Stepwise mutation of a minibinder against a bacterial phosphocarrier protein

The target was a bacterial phosphocarrier protein with the sequence: MESRVSFLSTKMLTKEVTIINKLGLHARASAKLTRLANQFQSEVWLTRNGRKVNAKSIMGVMTLAANKGSIIEIEVAGIDEFEALQALTTLINDHFGEGE

The starting binder, a 94-residue minibinder, had the sequence: DAARRARRRLRRILERVIESDPSLRRQAEDVYEFALVILDDIRSGREEEGGGRASPEDEELLRELMRDGFRETDAPESFQREFLEVLLEYLREQ

Predicted complex (target, then binder):
């Protein structure tokens, strides 16, 4: 078995997004993000300022302390990785449904 | 002022847990940090909303956050209740 095949299974889909809602990753937004991430089979990780957290962990997401204007990197890997990345990006760009 | 009192109450809980069982230090510190983040979130959210009365939905969200966060730590349920009580009282005062 060639090593190239095994490396294909470890690639992560990545995207950089900016937090644009007024309150940032506050409690309600963090709960929405975590709940959405948990609907997918894929692993989902968020990185801010070198701190990496599991997007499926409410403690991780809230302690990331991402305010409005924060740039975060989303990393997803799994059978539904494209759907997960799209859904998470849409939620963030829709201001977590907060209107602001 | 109220936030400072709430922070002191959370710190006292943390100190008691660690003093009674030092092996719980990491778990207690993780939950304490989480509780502080929630406290700051309540304070900031109430200021943006003009200090309106906490809704039943706000209290349910807080209970869910604490339950889910504690599940991640294996922390004893008894001190989960102590942190939750401080946060609920603070939420209701705002």
């Amino acid at each position: 078995m060639e090593s190239r095949v095994s490396f294909l299974s470890t690639k992560m889909l990545t995207k950089e997004v900016t937090i644009i809602n007024k309150l940032g990753l506050h409690a309600r937004a963090s709960a929405k993000l975590t709940r959405l991430a948990n609907q997918f089979q894929s692993e989902v990780w968020l990185t801010r300022n070198g701190r990496k957290v599991n997007a499926k962990s409410i403690m991780g997401v809230m302690t990331l302390a991402a305010n409005k204007g924060s740039i975060i990197e989303i990393e997803v890997a799994g059978i539904d990785e494209f759907e997960a990345l799209q859904a998470l990006t849409t939620l963030i760009n829709d201001h977590f449904g907060e209107g602001e | 002022d109220a936030a400072r009192r709430a922070r002191r109450r959370l710190r006292r809980i943390l100190e008691r847990v660690i003093e009674s069982d030092p092996s719980l230090r990491r778990q207690a510190e993780d939950v304490y940090e989480f509780a502080l983040v929630i406290l700051d979130d309540i304070r900031s959210g109430r200021e943006e909303e003009g200090g309106g009365r906490a809704s039943p939905e706000d209290e349910e969200l807080l209970r869910e956050l604490m339950r889910d966060g504690f599940r991640e730590t294996d922390a004893p349920e008894s001190f989960q209740r102590e942190f939750l009580e401080v946060l609920l009282e603070y939420l209701r005062e705002q």

All structures and changes in binding were predicted computationally, and none was confirmed by measurement.

The first step introduced E33H and L65F into the starting binder. E33, on helix 2, had only grazed target R51 and T63, while L65, on helix 3, had packed against target I58 and M62. The variant was predicted to be less able to bind, and the starting design remained the current lead. H33 made no stable contact, F65 reached target A27 and A31 as well as the leucine's partners, and binder V37 lost contact with target T63. The wider reach of F65 thus brought no net benefit, although the effects of the two mutations could not be separated.

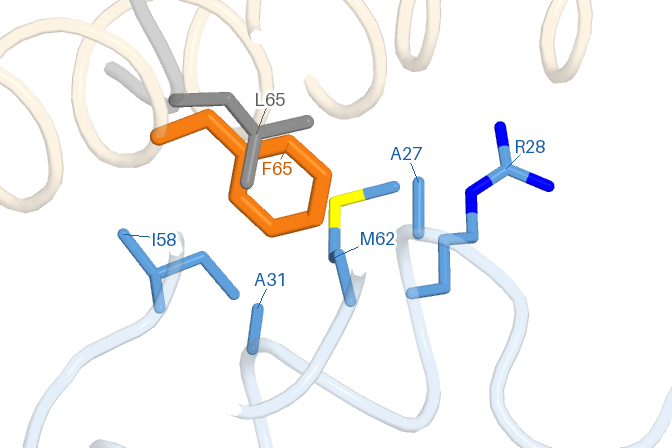
Binder L65F near target A27, A31, I58 and M62, with the old side chain in gray, the new one in orange and target residues in blue. Only one of the repeated predictions is pictured each time, with dashes for its possible hydrogen bonds; the discussion ignores those that don't recur across predictions.

The next step was E72M on helix 3. The glutamate had lain against target S57 and M59 and formed hydrogen bonds to S57 and the backbone of target I58. The mutation was predicted to destabilize the complex greatly and was discarded. No reliable binding pose was obtained. Methionine is similar in length to glutamate but has no carboxylate, which suggested that this site depended on polarity or charge.

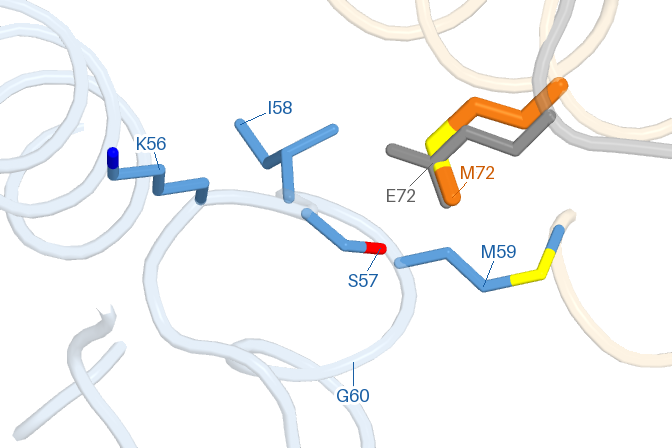
Binder E72M beside target K56, S57, I58, M59 and G60.

D68L replaced a helix 3 aspartate that had made only marginal contact with target I58. Once it was introduced, the modelled interaction weakened, and the current lead was retained. The variant could not be placed on the target with confidence. The aspartate's slight contact did not explain the loss.

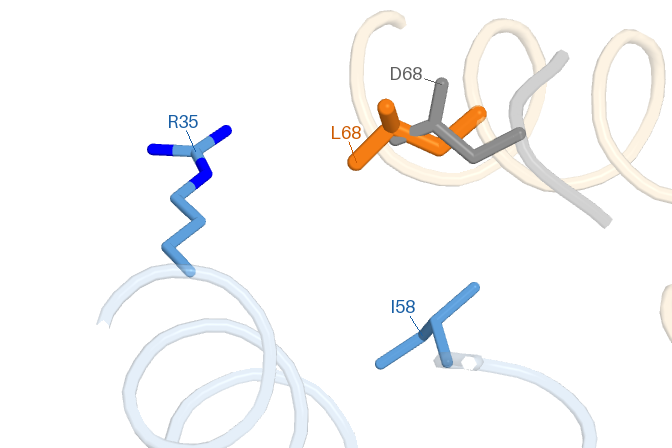
Binder D68L with target R35 and I58.

E33R and E72P were then combined. Binder E33 had brushed target R51 and T63, and E72 had supplied the hydrogen bonds and packing at target S57, I58 and M59. With both mutations, binding was expected to weaken sharply, and neither was kept. The model gave no dependable pose. Proline removes the carboxylate and may also have distorted the end of helix 3, but a contribution from E33R could not be excluded.

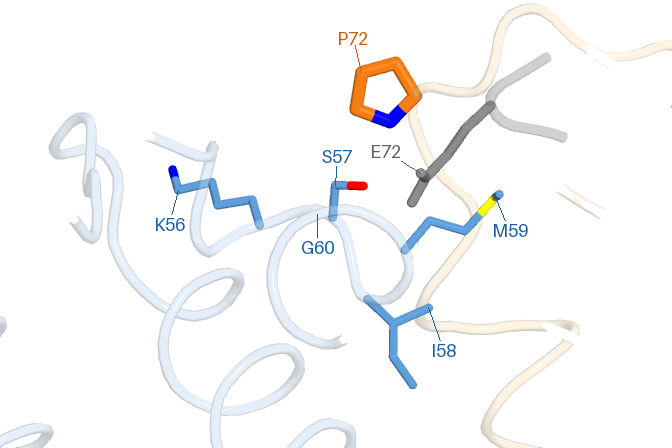
Binder E72P beside the target segment from K56 to G60.

D30E lengthened an acidic side chain on helix 2 that had lightly touched target M59. Computationally, this binder bound favorably compared with the starting design, and it became the current lead. E30 still only skimmed target M59, and binder V37 no longer rested on target T63. The contacts therefore offered no clear reason for the gain.

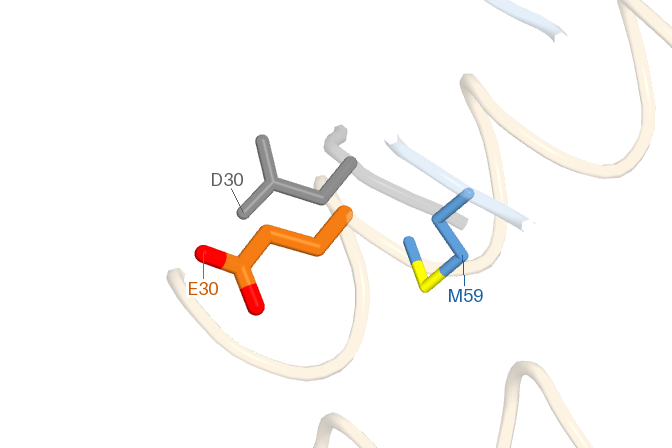
Binder D30E near target M59.

On the D30E background, D41L altered a helix 2 residue that had sat against target H26, A27 and M62 and formed a hydrogen bond to the A27 backbone. Predicted affinity decreased steeply relative to the current lead, and the mutation was dropped. No trustworthy arrangement of the complex emerged. Leucine resembles aspartate in shape, but its side chain cannot accept a hydrogen bond, so it probably left a backbone amide of the target without a partner.

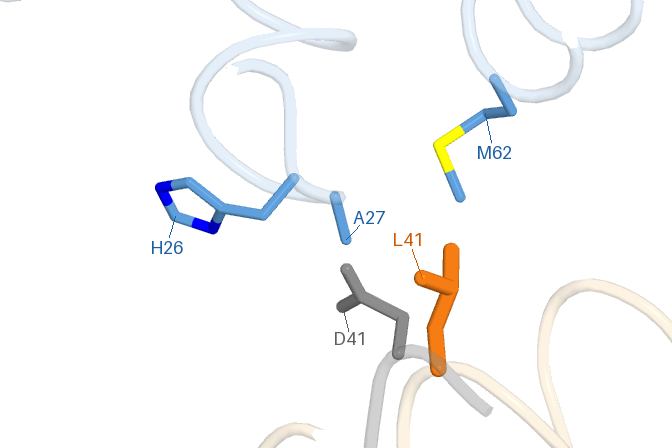
Binder D41L with target H26, A27 and M62.

The following step paired L65Q with G69W on helix 3. L65 had packed against target I58 and M62, and G69 had been just within reach of target I58 and M59. The variant was predicted to be far less able to bind and was set aside. Its position on the target was uncertain. A polar glutamine facing hydrophobic residues, a bulky tryptophan where there had been no side chain, or both could have been responsible.

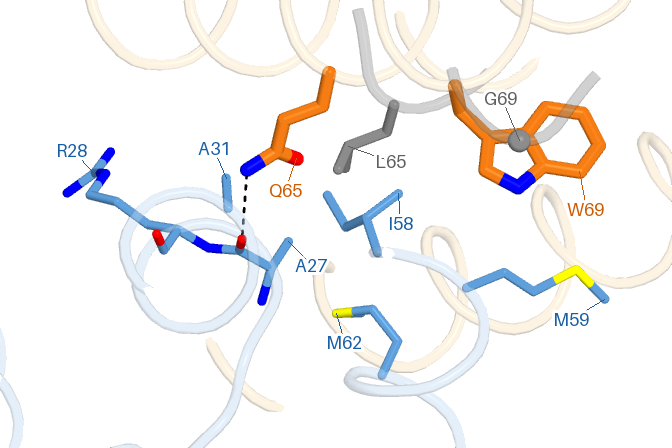
Binder L65Q and G69W with target A27, R28, A31, I58, M59 and M62.

L61F enlarged a helix 3 residue that had rested on target A27 and R28. The computed outcome was a large stabilization of the complex, and L61F joined D30E in the current lead. F61 preserved the leucine's contacts and extended to target A31. The small alanines on this target helix probably left room for a flat ring, which could cover them along with the aliphatic part of R28.

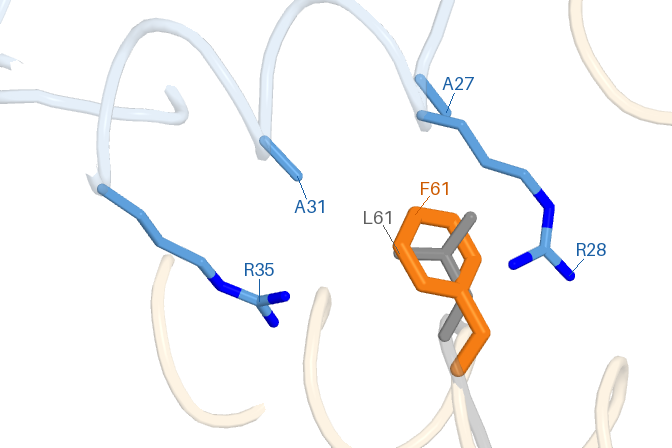
Binder L61F with target A27, R28, A31 and R35.

G69P changed the helix 3 glycine that had made glancing contact with target I58 and M59. With the proline in place, the predicted interaction weakened greatly, and the current lead stood. P69 had no persistent contact with the target, and binder L65 lost its packing against target M62. Proline lacks the amide hydrogen needed within a helix, so it may have bent helix 3 and displaced neighboring side chains.

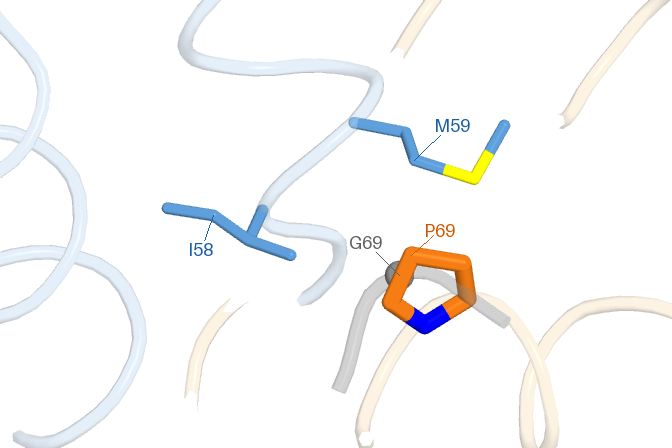
Binder G69P near target I58 and M59.

I38V and A75I were introduced together. I38, on helix 2, had packed against target M62, whereas the loop residue A75 had no regular partner on the target. Binding was predicted to improve, and both mutations were carried forward with D30E and L61F. V38 still met target M62, and I75 made no lasting contact. Elsewhere, binder E33 gained a salt bridge to target R51 and packing against target T63, and binder V37 regained its contact with T63. The smaller valine may have let helix 2 settle closer to the target, but neither mutation was tested alone.

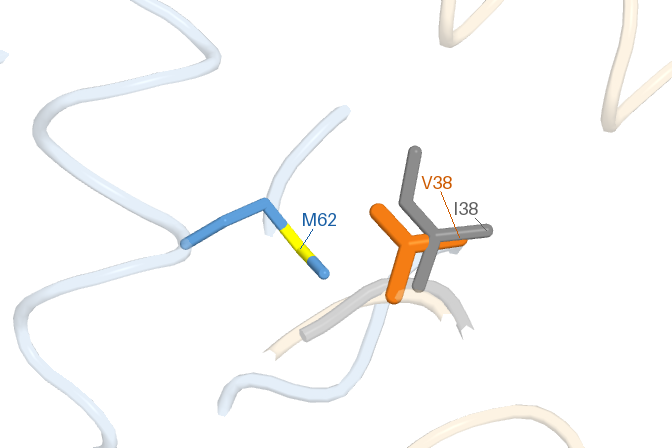
Binder I38V beside target M62.

The next step combined F34L with E72D. F34, on helix 2, had lain across the hydrophobic target residues I58, M59 and M62, and E72 had been hydrogen-bonded to target S57 and the I58 backbone while touching M59. In the calculations, the variant bound very unfavorably compared with the current lead and was not adopted. L34 retained target M59 and M62 but lost I58, and D72 formed no stable contact. Both side chains had become smaller, and this step alone could not show which change mattered.

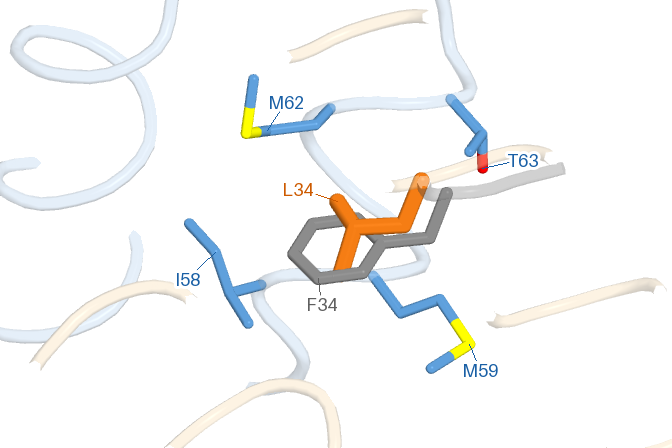
Binder F34L, from the variant that also carried E72D, with target I58, M59, M62 and T63.

F34L was then made by itself, again replacing the ring that had covered target I58, M59 and M62. Predicted affinity fell far below that of the current lead, which was kept. L34 again failed to reach target I58. Binder E30 gained packing against target M59, but binder V37 lost target T63, binder D41 lost its packing against target A27, and the salt bridge from binder E48 to target K22 disappeared. F34L was thus sufficient for a large predicted loss, probably because the ring both spanned the hydrophobic patch and helped seat the rest of helix 2.

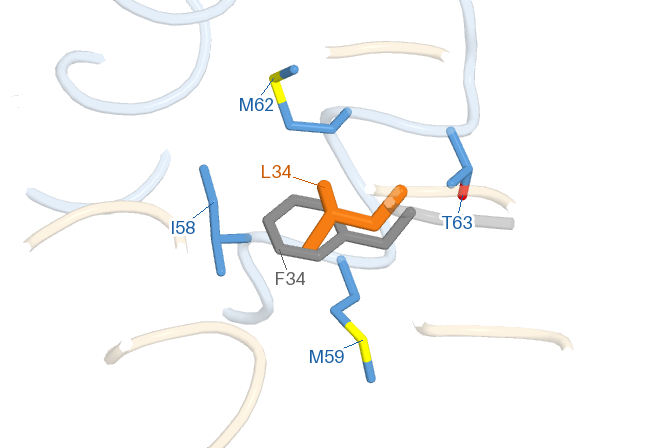
Binder F34L as a single mutation, with target I58, M59, M62 and T63.

F34L was next paired with V17I. V17, on helix 1, had made no consistent contact with the target, while F34 had occupied the patch formed by target I58, M59 and M62. The variant was expected to be much less able to bind and was rejected. The binder adopted a different pose, in which L34 lay against target A27 and A31. The conservative change on helix 1 evidently did not compensate for removal of the ring.

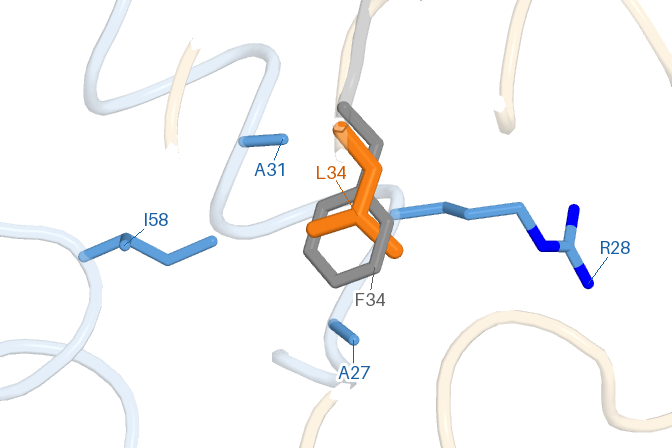
Binder F34L near target A27, R28, A31 and I58, with the old binder laid onto the new pose.

E72D was also made alone, shortening the side chain that had packed against target S57 and M59 and hydrogen-bonded to S57 and the I58 backbone. The mutation was predicted to leave the stability of the complex about unchanged, and the current lead kept E72. D72 held none of these contacts steadily, so they appeared dispensable in this background. Set against the large predicted loss with E72M, this suggested that negative charge mattered more than exact geometry. A nearby carboxylate could plausibly be favored by target K56 or by the backbone amides at the start of the target helix bearing I58.

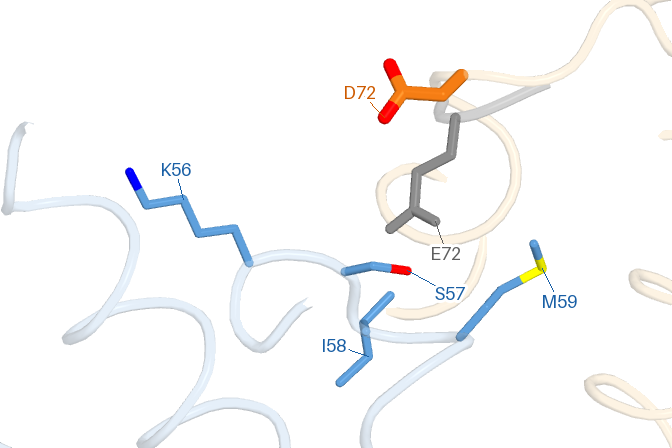
Binder E72D beside target K56, S57, I58 and M59.

F34H placed a different aromatic ring at the position that had contacted target I58, M59 and M62. After this mutation, the modelled interaction weakened markedly, and the current lead was unchanged. The pose shifted, and H34 packed only against target M59. Binder E33 lost its contacts with target R51 and T63, and binder E72 lost its hydrogen bond to target S57. Aromatic character alone seemed insufficient, as the smaller, more polar histidine was probably a poor match for this nonpolar surface.

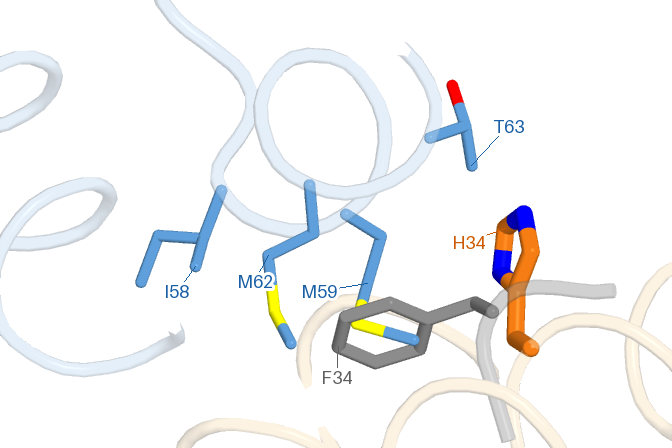
Binder F34H with target I58, M59, M62 and T63.

F34M substituted a flexible hydrophobic chain for the same ring over target I58, M59 and M62. Binding was predicted to weaken, though less severely than with leucine or histidine, and F34 was retained. The binder shifted, M34 only grazed target I58, and binder V37 and D41 lost their packing against target T63 and A27, respectively. Together, the substitutions at this position suggested a need for the combined size, rigidity and hydrophobicity of phenylalanine. The contacts did not explain why methionine cost less.

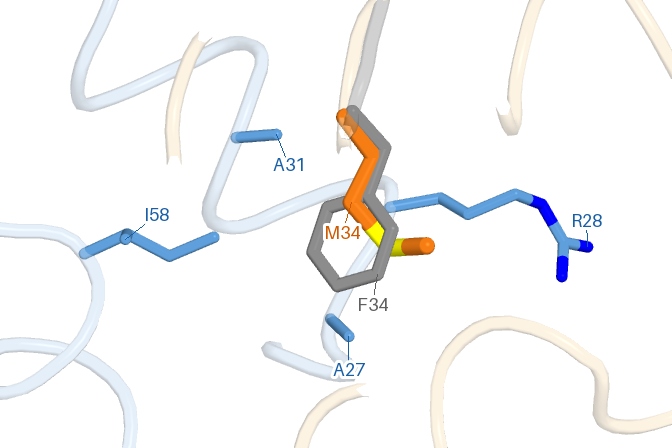
Binder F34M near target A27, R28, A31 and I58, with the old binder superimposed on the new pose.

D68Q and E72Y replaced two acidic residues on helix 3. D68 had lain at the edge of target I58, and E72 had engaged target S57, M59 and the I58 backbone. Computed affinity decreased greatly against the current lead, and the pair was discarded. No credible pose was found. The result was consistent with the earlier predicted losses on removing either charge, although the share of each mutation, and any effect of the tyrosine's bulk, remained unresolved.

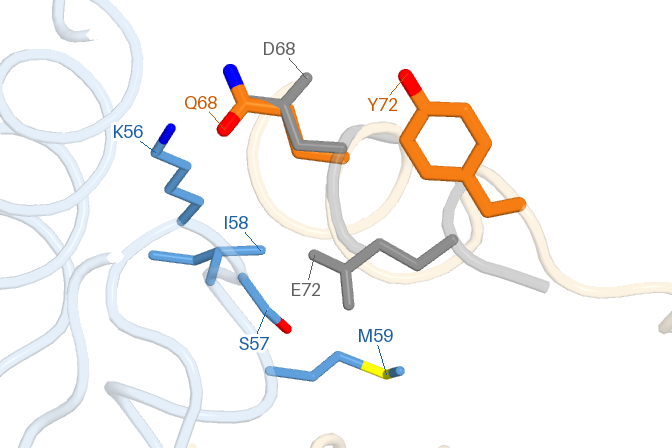
Binder E72Y and D68Q with target K56, S57, I58 and M59.

The best design overall carried D30E, I38V, L61F and A75I. It was predicted to bind far better than the starting design, and its interface was modelled with confidence. Its sequence was: DAARRARRRLRRILERVIESDPSLRRQAEEVYEFALVVLDDIRSGREEEGGGRASPEDEEFLRELMRDGFRETDIPESFQREFLEVLLEYLREQ

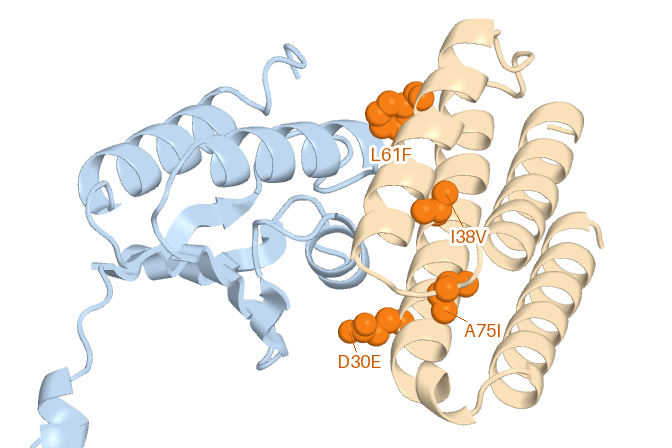
The whole final complex, with the target in pale blue, the binder in pale orange and the side chains that differ from the start as orange spheres.

Overall, the predictions favored a binder that covered two neighboring nonpolar surfaces of the target with helices 2 and 3. The surface formed by target I58, M59 and M62 was best served by phenylalanine at binder position 34, surrounded by the aliphatic V37, V38 and L65, with binder T73 also resting on M59. The surface formed by target A27, R28 and A31 strongly favored phenylalanine over leucine at binder position 61. Valine at position 38 was favored in combination with I75, and glutamate at position 30 was favored for no evident structural reason.

Around this core, the predictions favored acidic binder residues: aspartate at position 41 to accept a hydrogen bond from the target A27 backbone, and either glutamate or aspartate at position 72 near target S57. Salt bridges from binder E33, E48 and D58 to target R51, K22 and R28, respectively, completed the modelled interface, although their separate contributions were not tested. The predictions disfavored leucine, histidine or methionine in place of binder F34, hydrophobic replacements for D41, D68 or E72, and proline within helix 3. Variants with phenylalanine or glutamine at position 65, or tryptophan at position 69, were also disfavored, but those changes were seen only alongside another mutation.